Engineer: The target is a carrier domain-containing protein from Actinomycetes.

Target sequence: MSATTPAPVASSAPWDPRFEQVLRGALRLLSPGDVLAPDTCLSAAGMDSMSTIDTLMQLEDIYEVTFPDDRLTGETFATPGALWAVLGELRAAG

Starting nanobody, numbered sequentially along its chain: DVQLVESGGGLVQAGGSLRLSCAASGFTSDLLESYWGRQAPGKGREWVSGINDEDDHQAYASSVKGRFTISRDNAKNTLYLQMNNLKPEDTALYYCVKVDVAKDDDGFELSFEFYWGQGTQVTVSS

The two are predicted to dock like this:
């Protein structure tokens, strides 16, 4: 196993690997070699409302949080950065 | 402002059937992607079934496939879940979700809004 990840790509992923694995599972148009950046447009990468619901439920299970209704918006699910930020708020609140 | 109200839950013995309804009211004007989810005691929310807005394609979680049937009546803005051959592990609060998708002039998805019902309790005794 390569224990090393080449340094040039890591700085754009502020989230842990479980978050990225869930998103990549929902992004049907994102190739394994494509970068998932904080500003990647999730809908352009293949996320639709059905896969958004699936992603939501996986994240709630993994991180043991519940998204409140007022955070279940297209803005929250527009990019990985927006989604991770909301998730971080929910984890900090308990 | 869409309101979703589920009904049809109750207590039923294993092997029985129930039909859940989700009545939508307010500004629901188009076909929307619609889902049933459930939450069993002490567990997170689980996706159960969905029906898309374009070709009425239906999808089911493997645990309910062959036993549950999703349908809708767009004239009444009502989503249904027919549940047959119920098992104790189907015990949960069942809730519906609708998604309103906003698109630009080119059909690109700009944003979407989720609407959640409060749920109806289904309890299956052995």
């Amino acid at each position: 196993m390569s224990a090393t990840t080449p340094a040039p790509v890591a700085s754009s992923a502020p989230w842990d690997p479980r978050f990225e694995q869930v998103l990549r599972g929902a992004l049907r148009l994102l190739s394994p070699g494509d970068v998932l950046a904080p500003d990647t447009c999730l809908s352009a990468a293949g996320m639709d409302s059905m896969s958004t619901i699936d992603t939501l439920m996986q994240l709630e299970d993994i991180y043991e949080v519940t998204f409140p209704d007022d955070r279940l918006t297209g803005e929250t699910f527009a990019t990985p950065g927006a989604l991770w930020a909301v998730l971080g708020e929910l984890r900090a609140a308990g | 402002d869409v309101q979703l109200v589920e009904s049809g839950g109750g207590l039923v013995q294993a092997g029985g059937s129930l039909r859940l309804s989700c009545a939508a009211s307010g500004f629901t004007s188009d076909l929307l992607e619609s889902y049933w989810g459930r939450q069993a005691p002490g567990k997170g929310r689980e996706w159960v079934s969905g029906i898309n807005d374009e070709d009425d394609h239906q999808a089911y979680a493997s645990s309910v496939k062959g036993r549950f049937t999703i349908s809708r009546d767009n004239a009444k803005n009502t989503l249904y879940l027919q549940m047959n051959n119920l098992k104790p592990e189907d015990t949960a609060l069942y809730y519906c979700v609708k998604v309103d998708v906003a698109k630009d002039d080119d059909g690109f998805e700009l944003s979407f809004e989720f609407y959640w019902g409060q749920g109806t309790q289904v309890t299956v005794s052995s």

Analyst: Every structure and binding outcome here is a prediction, with no measurement behind it.

Engineer: What do Glu33Ser in the binder's CDR1 and Phe112Ala in its CDR3 do?

Analyst: Together they are predicted to be harmful. Neither this mutant nor the starting design settles reliably on the target, so contacts cannot explain the difference. The starting design remains the incumbent.

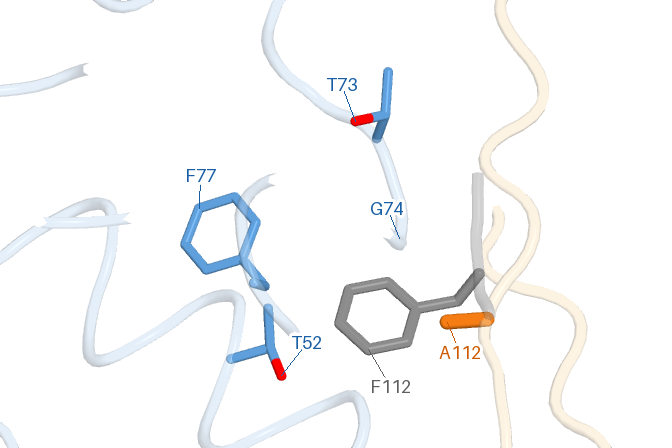
Phe112Ala, with the old side chain gray, the new one orange, and target Thr52, Thr73, Gly74 and Phe77 blue. Dashes in these pictures mark polar contacts in a single prediction; some don't hold up in repeat predictions, and the text doesn't count them.

Engineer: And Gln58Thr in CDR2, with Val99Ala, Glu109Leu and Glu113Arg in CDR3?

Analyst: This mutant is a better predicted binder and becomes the incumbent. It takes up a definite position, with Leu109 grazing target Ser43 and Thr52, while the other new residues make no consistent contact. Trading away two glutamates and adding an arginine may suit this acidic target, but no single substitution can be credited.

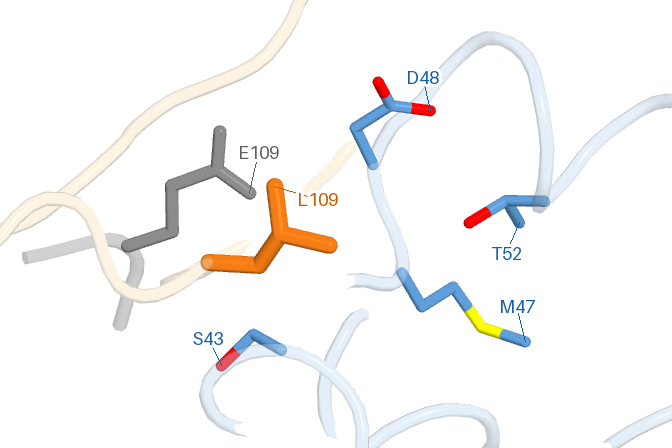
Glu109Leu, with target Ser43, Met47, Asp48 and Thr52.

Engineer: How about Lys103Tyr and Phe114Leu, both in CDR3?

Analyst: The pair is computed to be favorable and is carried forward. Tyr103 brushes target Ser49, where the lysine had no steady partner. Leu114 keeps the phenylalanine's contact with target Ile53 but gives up Leu72.

Elsewhere, binder Leu109 settles against target Gly74, binder Phe112 gains target Ile53 and loses Thr73, and the backbone of binder Arg45 hydrogen-bonds to target Asp61. Binder Tyr35 loses a hydrogen bond to the backbone of target Ser49, and binder Tyr95 leaves target Met57. The benefit may come from this wider reseating.

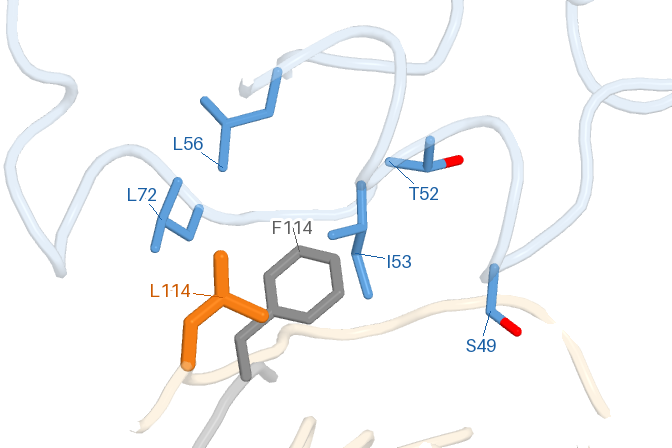
Phe114Leu, with target Ser49, Thr52, Ile53, Leu56 and Leu72.

Engineer: What happens with Gly50Ala in CDR2 and Leu109Val?

Analyst: The mutant is far less likely to bind, by the model, and has no dependable placement. In the incumbent, Gly50 skims target Met50 and Leu109 rests on target Gly74. An added methyl might crowd the methionine, or the shorter valine might fall short of the glycine.

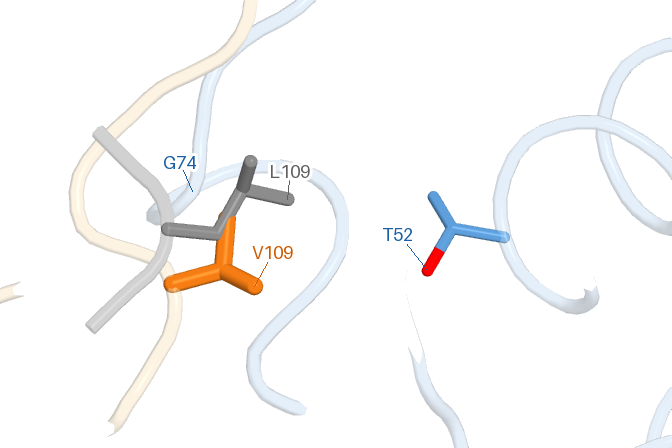
Leu109Val, with target Thr52 and Gly74.

Engineer: And Leu114Ile alone?

Analyst: It is predicted to be strongly deleterious. Leu114 lies against target Ile53, whereas the isoleucine mutant finds no clear binding arrangement. The two side chains are isomers, so shape is the likely issue: branching next to the backbone may disturb the loop or its fit.

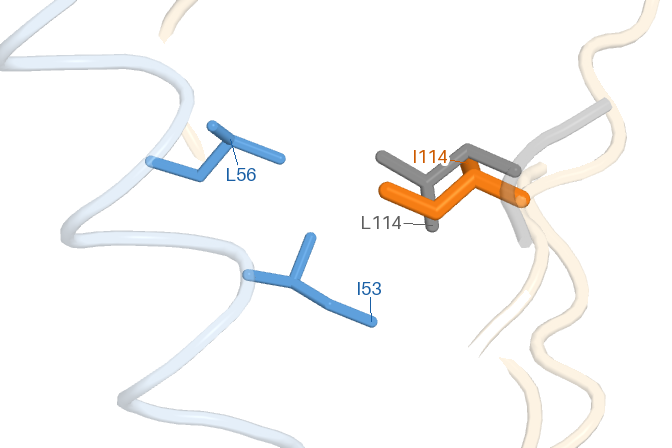
Leu114Ile, with target Ile53 and Leu56.

Engineer: What about Asn52Gln in CDR2 with Phe112Ile?

Analyst: That gives a poorer predicted binder. Gln52 meets target Met50 as the asparagine does. Phe112 nestles among target Thr52, Ile53, Leu56, Leu72 and Phe77, and forms a backbone-to-backbone hydrogen bond with Leu72. Isoleucine keeps that bond but packs only against Thr52 and Ile53, suggesting that it underfills this largely hydrophobic site. Binder Arg45 also loses its bond to target Asp61.

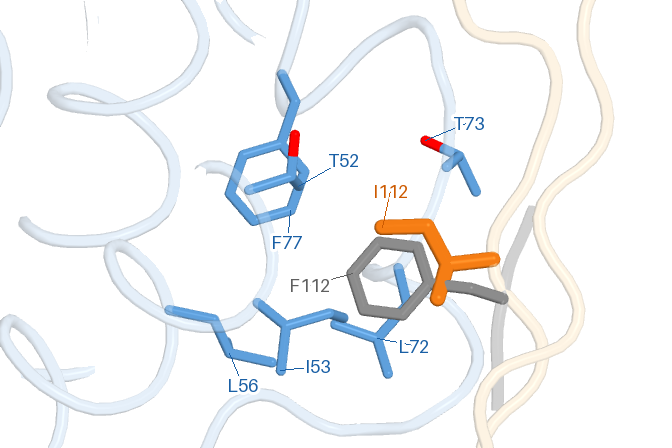
Phe112Ile, with target Thr52, Ile53, Leu56, Leu72, Thr73 and Phe77.

Engineer: How do Glu33Lys and Tyr103Ser fare?

Analyst: They are computed to be highly unfavorable, leaving the binder's position uncertain. In the incumbent, Glu33 hydrogen-bonds to target Ser49, which Tyr103 also touches lightly. Lysine's side chain cannot accept a hydrogen bond as a carboxylate can, which may matter, though the loss of the tyrosine could contribute.

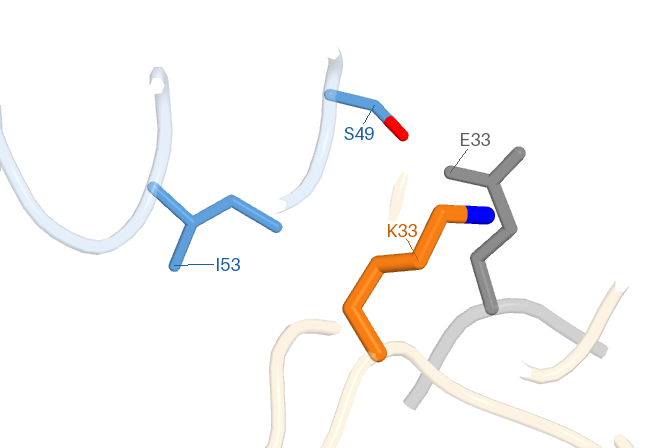
Glu33Lys, with target Ser49 and Ile53.

Engineer: And Glu33Val, Ala99Gly, Leu109Asn and Ser111Asp together?

Analyst: This is a much poorer predicted binder, with no trustworthy placement. The substitutions replace Glu33, which bonds to target Ser49, and Leu109, which covers target Gly74. They also affect the light contacts of Ala99 with target Ile53 and of Ser111, in CDR3, with target Leu72, Thr73 and Gly74. Their effects cannot be separated.

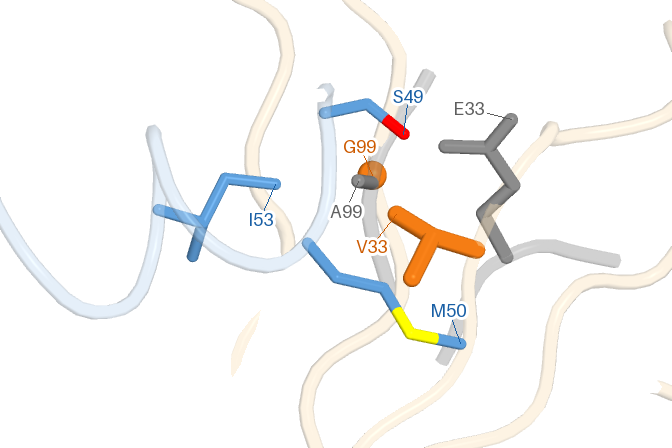
Glu33Val and Ala99Gly, laid onto the earlier design's pose, with target Ser49, Met50 and Ile53.

Engineer: What if Ser111Asp comes with Tyr35Leu in CDR1?

Analyst: The pair is predicted to be very harmful. Tyr35 spans target Met50 and Ile53, while leucine reaches only Ile53. Asp111 keeps the serine's glancing contacts, but adds negative charge near an acidic target. Binder Phe112 also slips off target Ile53, and binder Arg45 loses its bond to target Asp61. Lost packing, added charge or both could be responsible.

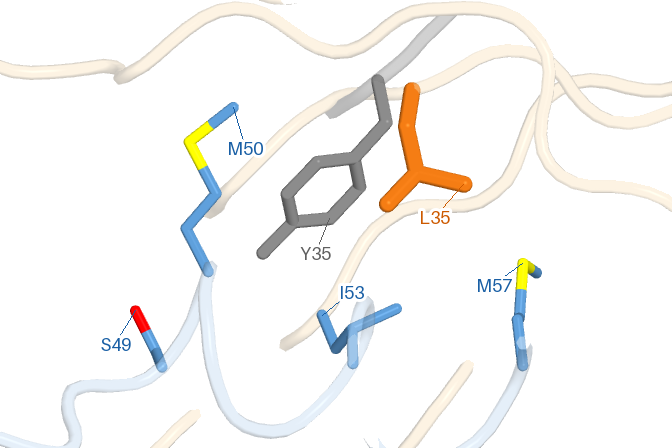
Tyr35Leu, with target Ser49, Met50, Ile53 and Met57.

Engineer: How about Ile51Phe in CDR2 with Phe112Met?

Analyst: The mutant is less likely to bind, by the model. Either residue at binder position 51 only grazes target Met50. Met112 retains target Thr52 and Ile53 but loses Leu56, Leu72 and Phe77, along with the backbone bond, so a flexible chain seems a poor substitute for the ring. The bond from binder Arg45 to target Asp61 goes too. New contacts, of binder Phe108 with target Ser43 and binder Leu114 with target Leu72, evidently do not compensate.

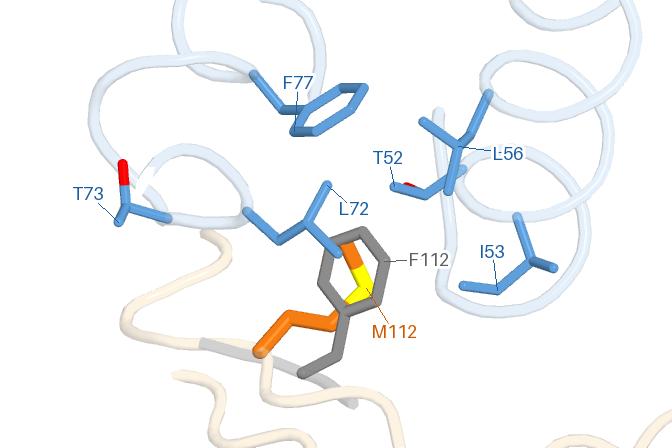
Phe112Met, with target Thr52, Ile53, Leu56, Leu72, Thr73 and Phe77.

Engineer: What does Val101Phe in CDR3 do?

Analyst: It is predicted to be beneficial and joins the incumbent. Valine has no lasting contact, whereas phenylalanine lies against target Ser49 and Ile53, probably covering surface that the smaller side chain cannot reach. Binder Ala99 now presses on target Ile53 as well, although binder Phe112 loses target Leu56.

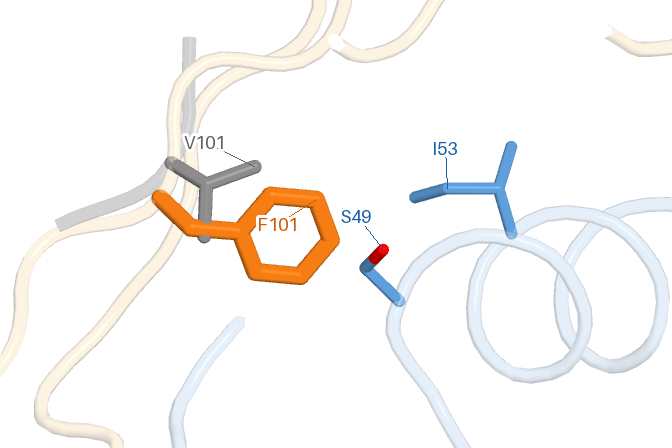
Val101Phe, with target Ser49 and Ile53.

Engineer: And Leu31Tyr in CDR1 with Asp100Val in CDR3?

Analyst: They are predicted to be helpful, and both are kept. Neither position steadily touches the target before or after. However, binder Glu33 gains packing against target Met50, and binder Arg113 forms a salt bridge with target Asp69. The effect is presumably indirect, through loop shape or reduced negative charge.

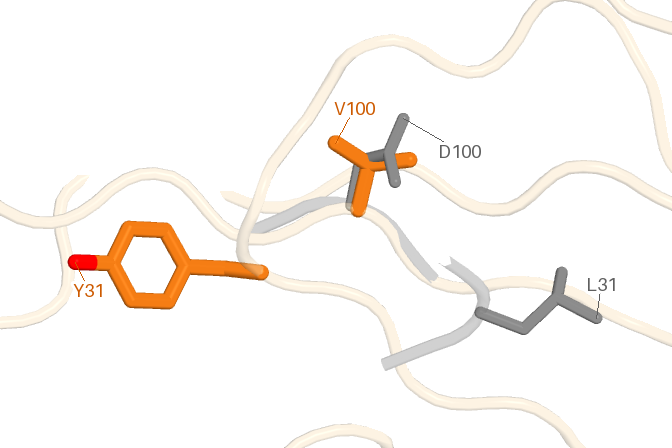
Leu31Tyr and Asp100Val, with the old binder laid onto the new pose and no target residue close enough to draw.

Engineer: What comes of Gly50Ser with Phe112Leu?

Analyst: The combination is computed to be strongly unfavorable. Ser50 skims target Met50 just as glycine does. Leu112 keeps target Ile53 and the backbone bond, but loses packing with Thr52, Leu72 and Phe77. Binder Glu33 and Trp47 come away from target Met50 and Met57, respectively, and binder Leu110 loses its backbone bond with target Gly74. Binder Arg45 gains contacts with target Met57 and Asp61, including a hydrogen bond to the latter, but the losses appear to dominate.

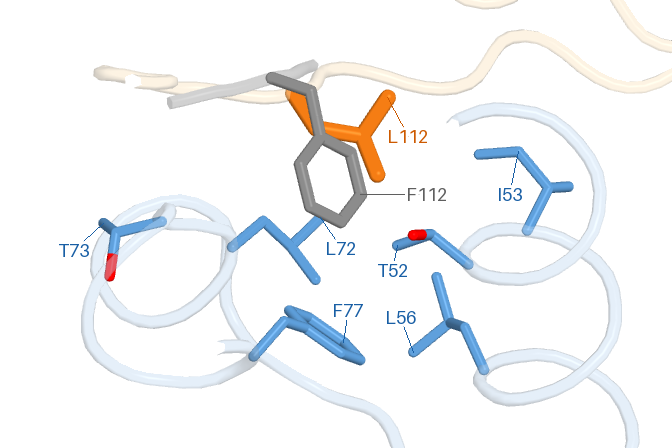
Phe112Leu, with target Thr52, Ile53, Leu56, Leu72, Thr73 and Phe77.

Engineer: How about Tyr35Glu and Asn52Phe?

Analyst: They are predicted to be deleterious. Glu35 keeps target Ile53 but loses Met50, and Phe52 adds only a brush with target Ser49 to the asparagine's faint contact with Met50. Replacing an aromatic ring with a charge beside hydrophobic residues is a plausible cost.

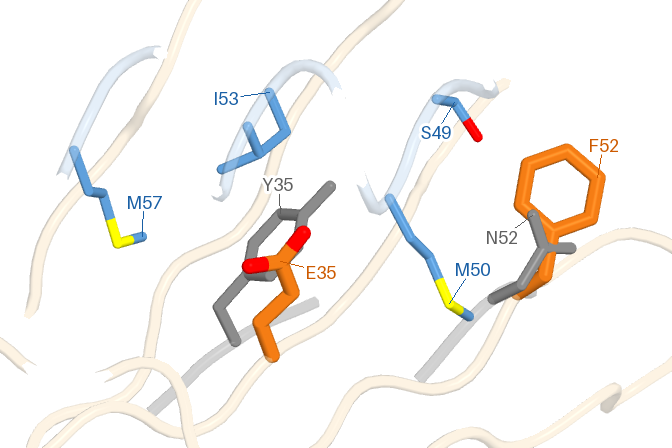
Tyr35Glu and Asn52Phe, with target Ser49, Met50, Ile53 and Met57.

Engineer: And Asp55Thr with Asp56Gly, in CDR2?

Analyst: This mutant is more likely to bind, by the model, and becomes the incumbent. Contacts do not explain it, since neither position engages the target consistently in either design. Removing two carboxylates might ease long-range repulsion from the acidic target.

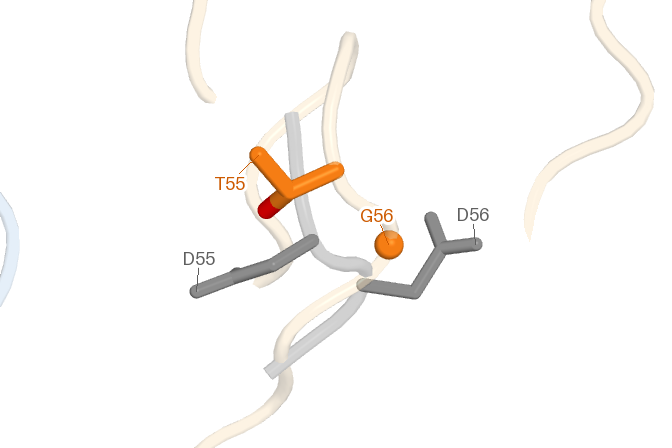
Asp55Thr and Asp56Gly, with no target residue near enough to draw.

Engineer: What about His57Trp in CDR2 with Phe112Leu?

Analyst: The result is a far poorer predicted binder. Trp57 sits against target Met50 more fully than histidine does. Leu112 holds target Ile53 and Leu72, backbone bond included, but loses Thr52 and Phe77. The backbone bond with target Gly74 shifts from binder Leu110 to Leu109. Losing the ring is again a likely cause, though the tryptophan may share the blame.

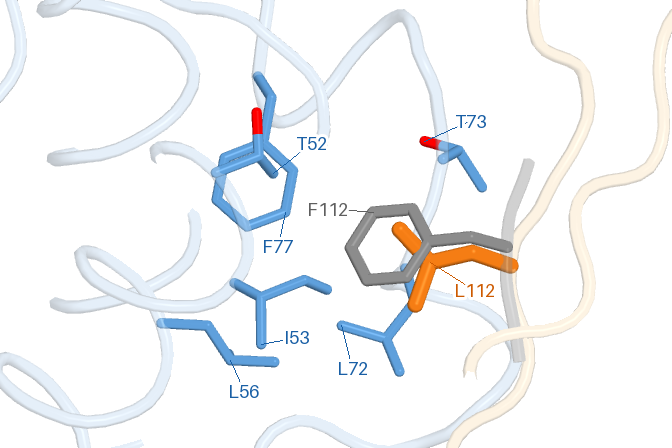
Phe112Leu, beside target Thr52, Ile53, Leu56, Leu72, Thr73 and Phe77.

Engineer: What does Tyr35Gly do alone?

Analyst: It is predicted to be harmful. Glycine loses the tyrosine's contacts with target Met50 and Ile53, and binder Phe112 also parts from Ile53. This suggests that the ring both covers the target helix and helps seat CDR3.

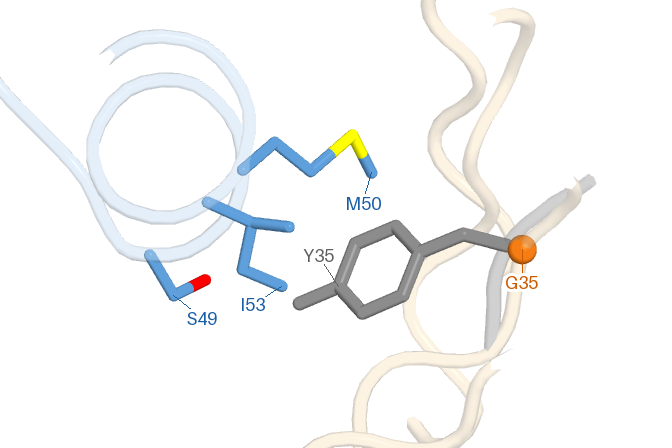
Tyr35Gly, with target Ser49, Met50 and Ile53.

Engineer: And Asp106Gly in CDR3?

Analyst: It is predicted to be neutral, so the incumbent stays. Neither residue has a steady target contact, although binder Trp116 loses its packing against target Met57. Removing an acidic residue is apparently not always enough to help.

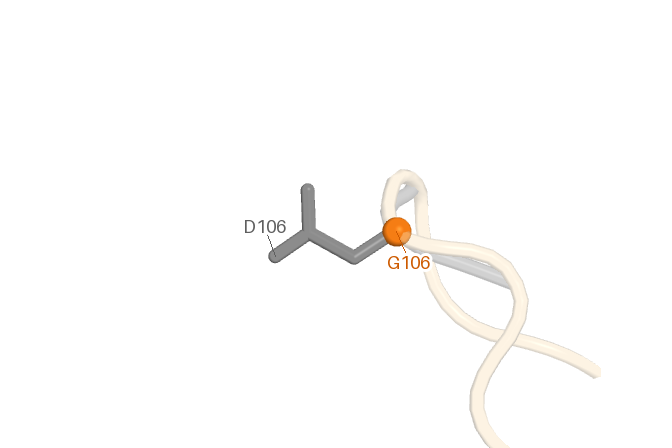
Asp106Gly, with no target residue near enough to draw.

Engineer: Which design is best overall?

Analyst: The incumbent, a far better predicted binder than the start, with a confidently modelled interface. It carries Leu31Tyr, Asp55Thr, Asp56Gly, Gln58Thr, Val99Ala, Asp100Val, Val101Phe, Lys103Tyr, Glu109Leu, Glu113Arg and Phe114Leu.

Its sequence: DVQLVESGGGLVQAGGSLRLSCAASGFTSDYLESYWGRQAPGKGREWVSGINDETGHTAYASSVKGRFTISRDNAKNTLYLQMNNLKPEDTALYYCVKAVFAYDDDGFLLSFRLYWGQGTQVTVSS

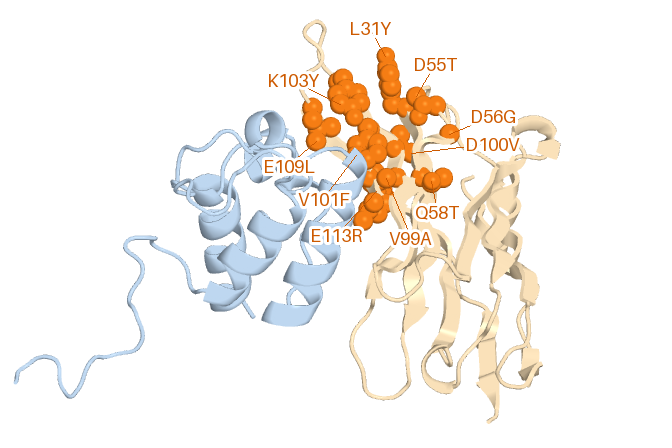
The whole final complex, with the target pale blue, the binder pale orange and side chains that differ from the start as orange spheres.

Engineer: What does this target want from a binder?

Analyst: The predictions favor aromatic side chains against the target helix bearing Ser49, Met50 and Ile53. Binder Tyr35 and Phe101 supply them, each supported by a single substitution, while Glu33 hydrogen-bonds to target Ser49. Binder Phe112 fits among target Thr52, Ile53, Leu72 and Phe77. Every mutant replacing it fares worse, although each carries another substitution too.

In the model, CDR3 also follows the target from Leu72 to Gly74, with backbone bonds from binder Leu110 and Phe112 and packing from Leu109 and the small Ser111. In the binder's framework, Trp47 and Trp116 cover target Met57. Positive side chains meet the target's acids, with binder Arg45 bridging to target Glu60 and binder Arg113 to target Asp69. Several favored mutants also shed negative charge.

The predictions argue against giving up the rings at binder positions 35 and 112, or exchanging Leu114 for isoleucine. Enlarging Gly50, replacing Glu33 or Leu109, and putting aspartate at 111 also look risky, though that evidence comes only from combined substitutions.